How does a small protein grip a surface where oily side chains lie among serines, histidines and charged groups? It has to cover the greasy parts without stripping water from polar atoms and leaving them unpartnered. That is the problem posed by this patch of strands and loops on adenosylmethionine decarboxylase from Chloroflexota.

Target sequence: MHLVIDGHDCDTKILQNQKLITTFLEELPNKIGMSKLMSPKVNKYAAKNEEDWGISGFVIIAESHISVHTFPARKYINIDVFSCKNFNVKEIISEVKKYFKLKNVKYWKINRGINTISTNNSNQSLE

Starting minibinder, 65 residues: GQEYVILPAREVEELAERDKNEGVASIFWVMLPFYADPDGNYVVIPKDTFEEMVRAMIEILRRHQ

All structures and binding outcomes here come from computation, and none has been measured. At the start, the binder's second helix lies across the target strands bearing Phe58, His65 and His69, while its third helix meets target Leu37, Met38, Lys41 and Ala62. Mutations are always in the binder, and each variant is built on and compared with the current lead, the best design so far.

Binder Thr49 touches target Lys41, while binder Glu59 and Ile60 both rest on target Leu37, the latter also reaching target Ala62. What does T49D/E59F/I60F do?

It scores below the starting design. Asp49 forms a salt bridge with target Lys41, both phenylalanines meet target Leu37, and Phe60 adds target Ile60, but binder Arg63 leaves target Ala62. The rings may be too bulky for this edge of the site.

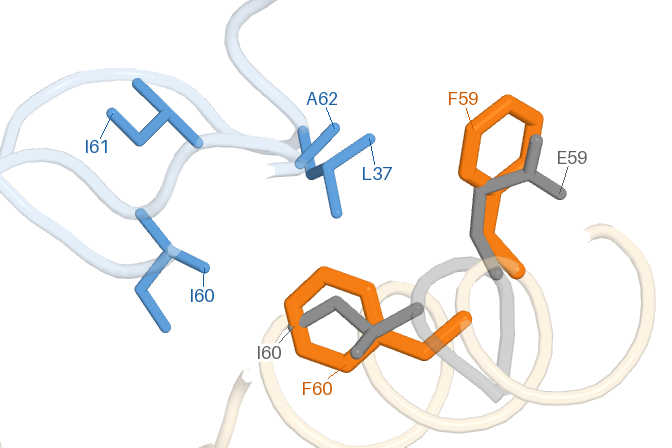
I60F and E59F beside target Leu37, Ile60 and Ala62, with old side chains gray, new ones orange and target residues blue. Throughout, dashed lines are the polar contacts of just the one model drawn; only those that persist from model to model count as bonds in the text.

Binder Gly23 has no lasting contact, and binder Ile27 only grazes target Ile60. How does G23A/I27V fare?

The pair is predicted to be advantageous and becomes the current lead. Ala23 meets target Glu63, Val27 settles against target Ile60, and binder Ser26 gains hydrogen bonds to target Ser64 and His65. Alanine probably steadies the helix, and the shorter valine may let it seat better, though their shares cannot be separated.

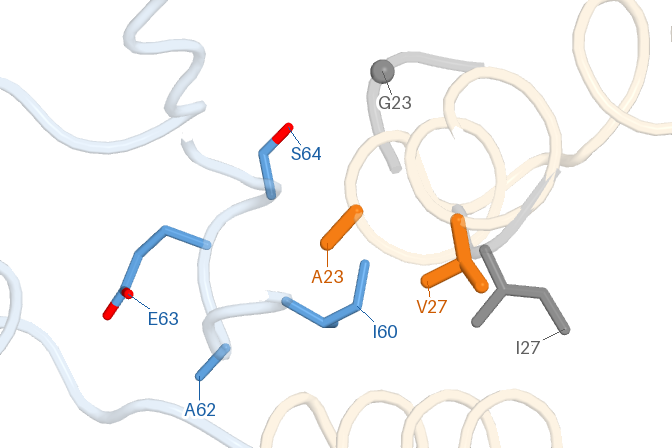
G23A/I27V near target Ile60, Glu63 and Ser64, with the old binder laid onto the new pose.

Binder Phe34 spans target Ser56, Gly57, Phe58, Ser67 and His69. Binder Glu52 pairs with target Lys41 and touches target Met38, and binder Met53 contacts target Met38 and Phe58. What follows from F34V/E52A/M53K?

The variant scores far below the current lead, and no reliable bound arrangement emerges. Shrinking a central ring, deleting a salt bridge and putting charge against oily residues could each contribute.

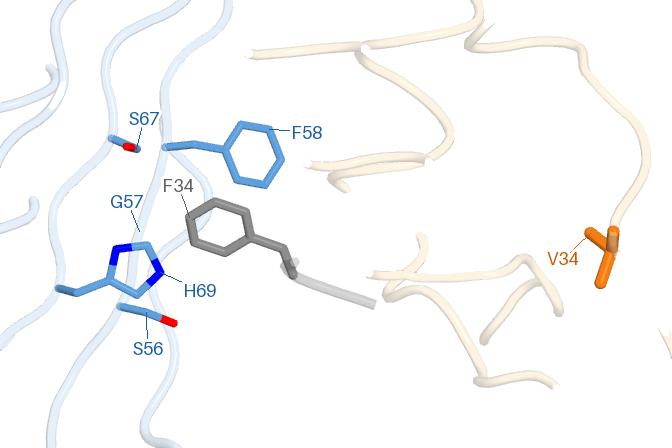
F34V by target Phe58, Ser67 and His69, with the variant laid onto the earlier design's pose.

Neither Ile6 nor Pro33 of the binder holds a steady contact, while its Ile60 lies against target Leu37 and Ala62. What is the effect of I6V/P33E/I60Q?

It is predicted to be strongly advantageous, and all three mutations are carried forward. Glu33 hydrogen-bonds to target His69. Gln60 keeps the old packing and adds a hydrogen bond to the backbone of target Ile61, while Val6 stays off the target. The new polar pairings plausibly outweigh lost ones, such as binder Ser26 with target His65, and removing proline may also relax the helix.

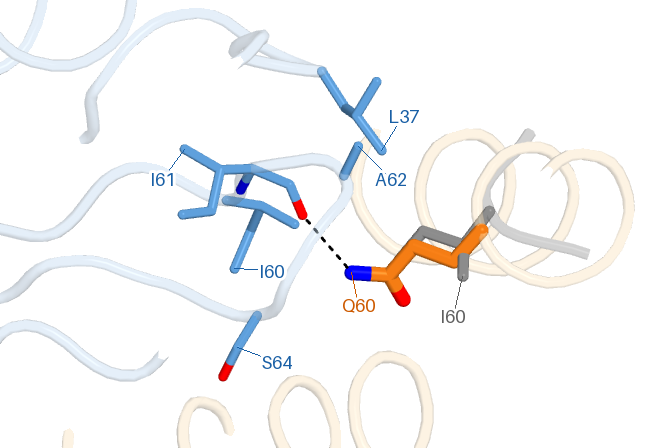
I60Q among target Leu37, Ile61 and Ala62.

With binder Val27 on target Ile60 and binder Glu33 bonded to target His69, where does V27I/E33P land?

It scores far below the current lead. Ile27 still contacts target Ile60, but Pro33 finds no partner, and binder Ala23 leaves target Glu63. This suggests that Glu33 matters, although the larger residue at 27 may share the blame.

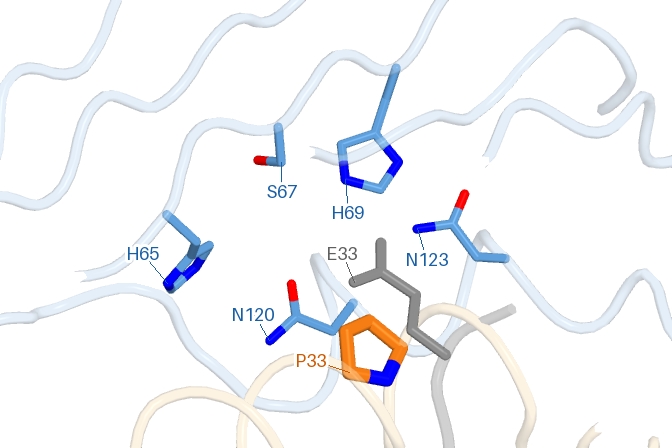
E33P near target His65, Ser67 and His69.

Binder Val30 nestles among target Phe58, Ile60 and His65, one turn from binder Glu33 and its bond to target His69. Binder Glu59 touches target Leu37. What happens with V30H/E33Q/E59L?

The combination is predicted to be severely damaging. Gln33 and Leu59 keep their predecessors' contacts, but His30 loses target Ile60, and binder Ala23, Ser26 and Phe34 also give up some packing. A larger, polar ring at 30 may unseat the helix, and losing the charge at 33 could also cost something.

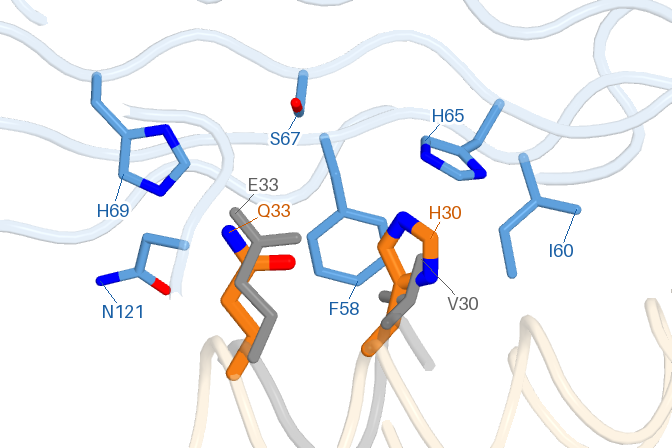
V30H and E33Q facing target Phe58, Ile60, His65 and His69.

Binder Glu11, in the first helix, and Ala36, in a loop, have no regular partners on the target. Does E11T/A36L change the picture?

It is predicted to be tolerated, scoring about level with the current lead, which stays. Neither new residue engages the target, which probably explains the indifference.

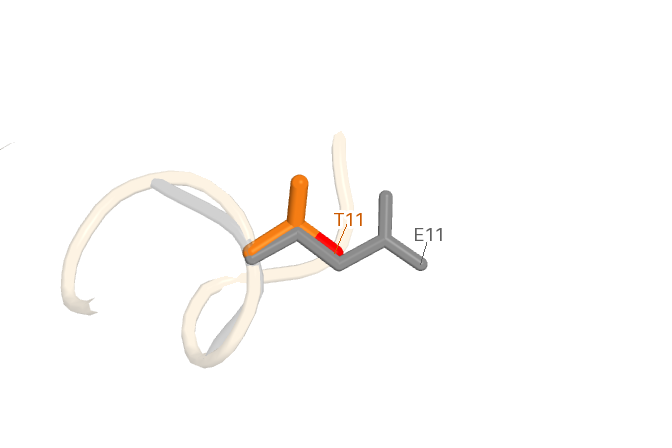
E11T, with no target residue near enough to draw.

What about G1H/L61K, at the binder's first residue and a third-helix leucine, neither in steady contact with the target?

The score is essentially unchanged, and the mutations are not kept. His1 and Lys61 also stay clear of the target, so even an interface helix seems able to take a new charge at a noncontacting position.

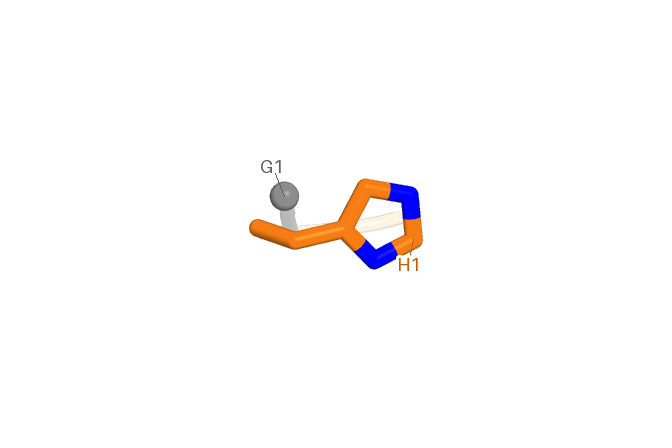
G1H, with no target residue within drawing range.

Binder Ser26 hydrogen-bonds to target Ser64, while binder Glu59 and Arg63 lean on target Leu37 and Ala62, respectively. How does S26E/E59D/R63Y compare?

It scores below the current lead. Glu26 reaches target His65 and Phe82 and forms a salt bridge with target Arg112, but lacks the hydrogen bond to target Ser64. Asp59 stays on target Leu37, and Tyr63 hydrogen-bonds to target Glu63, which binder Ala23 no longer touches. The contacts do not readily explain the decline; perhaps the new polar pairs fail to repay the cost of shedding water.

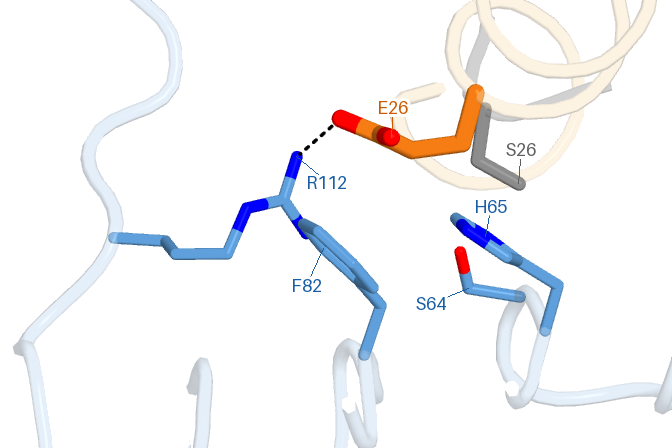
S26E with target Ser64, His65, Phe82 and Arg112.

Binder Phe34 bridges the strands carrying target Phe58 and His69, and binder Tyr35 also rests on Phe58. What is the result of F34V/Y35S?

The pair is predicted to be heavily damaging. Val34 retains only target Phe58, Ser35 has no lasting partner, and binder Glu33 trades target His69 for Ser67, nearing the like charge of target Asp80. The rings probably both cover the surface and hold the helix in register.

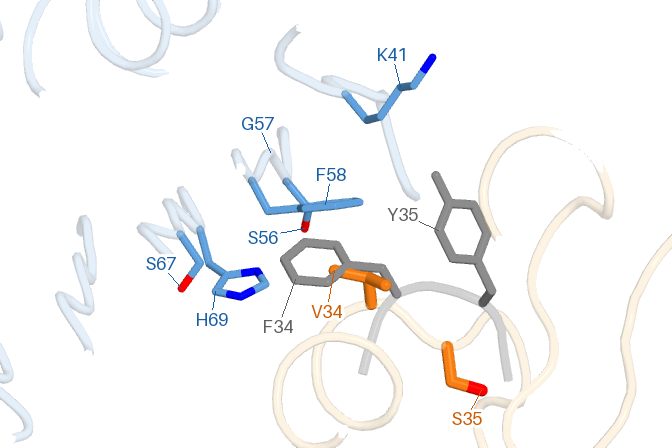
F34V/Y35S over target Gly57, Phe58, Ser67 and His69.

Binder Glu22 brushes target Cys84, and binder Val30 and Phe34 together cover target Phe58 and its strand neighbors. What comes of E22R/V30I/F34Y?

The set is predicted to be damaging. Arg22 only skims target Arg112, and Ile30 keeps valine's partners. Tyr34 hydrogen-bonds to the backbone of target Gly57 but loses target Ser67. One reading is that this closely fitted region has little room for extra atoms.

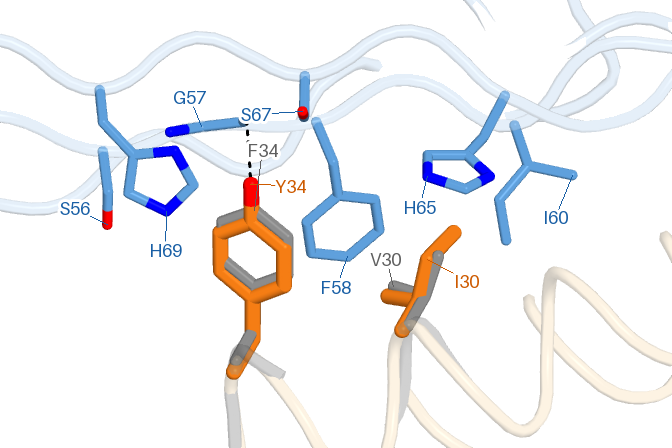
F34Y and V30I against target Gly57, Phe58, Ile60 and His65.

Binder Ser26 bonds to target Ser64, binder Glu52 meets target Met38 and Lys41, and binder Arg63 touches target Ala62. How does S26D/E52D/R63T turn out?

This variant scores below the current lead. Asp26 hydrogen-bonds to target Ser64 and His65, and Asp52 preserves the salt bridge, but Thr63 falls out of contact. That loss, or the cost of partly burying a charge at 26, may be responsible.

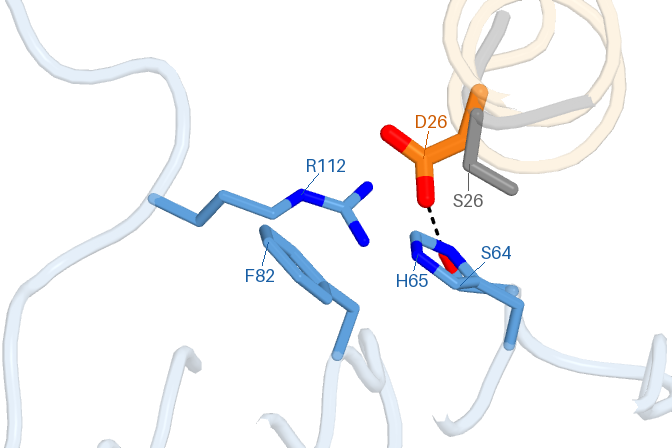
S26D beside target Ser64, His65, Phe82 and Arg112.

Binder Ala23 touches target Glu63, binder Phe34 covers the strands around target Phe58, and binder Gln60 engages target Leu37, Ile61 and Ala62. What does A23K/F34V/Q60N bring?

It is predicted to be severely damaging, and the binder shifts on the target. Lys23 merely grazes target Glu63, Val34 again keeps only target Phe58, and Asn60 holds only target Leu37. Asparagine seems too short for the backbone hydrogen bond, though F34V, which has accompanied a steep drop every time, might suffice alone.

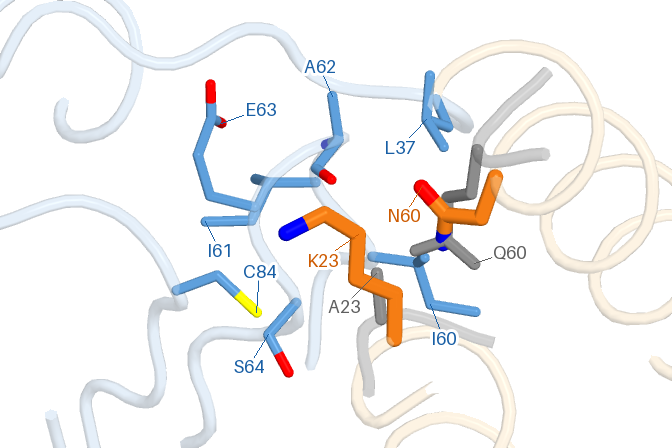
Q60N and A23K near target Leu37, Ile61, Ala62 and Glu63.

With binder Phe34 and Tyr35 sharing target Phe58, and binder Arg63 on target Ala62, where does F34H/Y35L/R63W stand?

It scores far below the current lead. His34 covers much the same surface and hydrogen-bonds to target Ser56, while Leu35 and Trp63 keep the old partners. Binder Glu33, however, loses its bond to target His69. A polar ring may be a poor substitute for phenylalanine even when the contacts look similar.

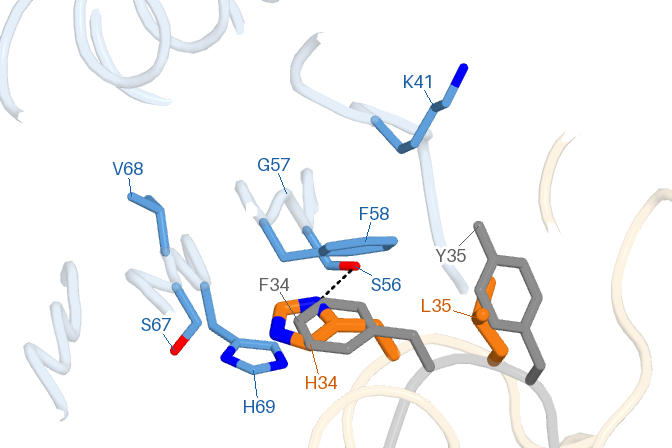
F34H and Y35L by target Ser56, Phe58, Ser67 and His69.

Binder Asp19 and Val44 have no steady target partners, while binder Met53 lies on target Met38 and Phe58. What is the effect of D19E/V44R/M53F?

The variant scores above the current lead and replaces it. Phe53 keeps methionine's partners and adds target Ile60, which binder Ala56 relinquishes, and binder Thr49 leaves target Lys41. Glu19 and Arg44 stay off the target, so the ring's fit to this oily patch is the likeliest cause, though it is not tested alone.

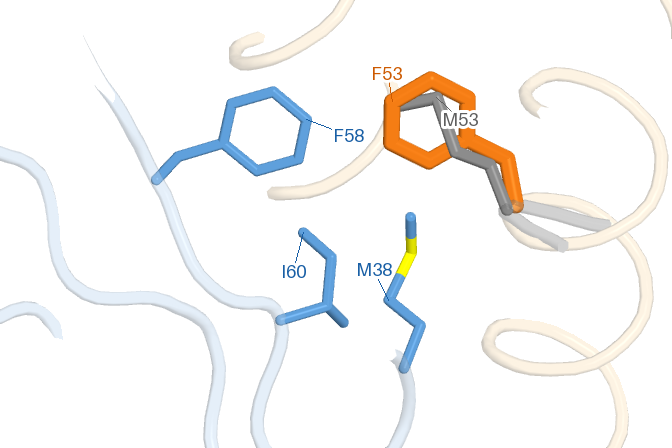
M53F among target Met38, Phe58 and Ile60.

Binder Tyr35 touches target Phe58, and binder Ala56 and Gln60 meet target Leu37, with the glutamine also bonded to the backbone of target Ile61. How does Y35A/A56F/Q60F fare?

It is predicted to be severely damaging, with no dependable placement on the target. The two new rings may crowd the third helix away, while removing the tyrosine and the glutamine's amide could add to the harm.

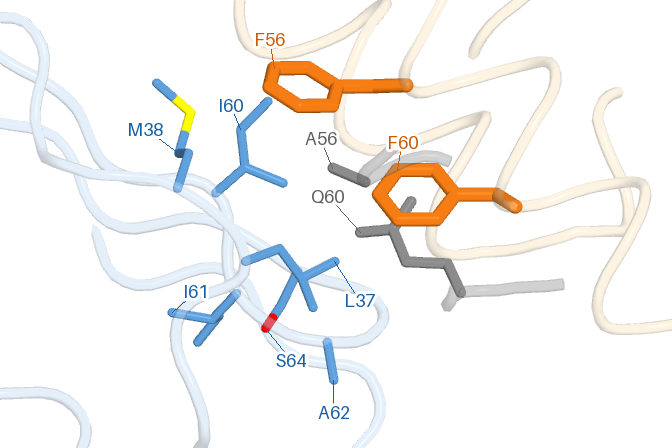
Q60F and A56F near target Leu37, Met38, Ile61 and Ala62.

The best design overall carries I6V/D19E/G23A/I27V/P33E/V44R/M53F/I60Q. It scores far above the start, with a confidently predicted interface.

Final sequence: GQEYVVLPAREVEELAEREKNEAVASVFWVMLEFYADPDGNYVRIPKDTFEEFVRAMIEQLRRHQ

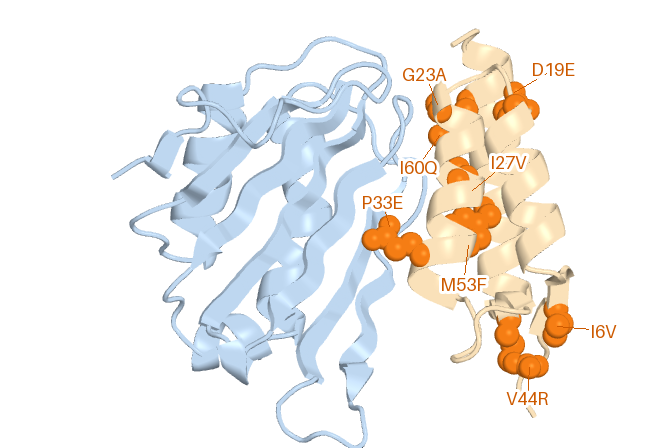
The whole final complex, with the target pale blue, the binder pale orange and side chains that differ from the start as orange spheres.

For this target, the predictions favor an oily center over target Met38, Phe58 and Ile60: phenylalanines at binder positions 34 and 53, tyrosine at 35, and compact valines at 27 and 30. Around it they favor polar side chains of suitable reach, with binder Glu33 on target His69, binder Gln60 on the backbone of target Ile61, binder Ser26 on target Ser64 and binder Glu52 on target Lys41. Alanines at binder positions 23 and 56 suit close approaches.

Because the mutations come in groups, the cautions are inferences. The predictions disfavor a small or polar residue at binder position 34, proline at 33, larger residues at 30, acids at 26, lysine at 53, and rings at 56, 59 or 60.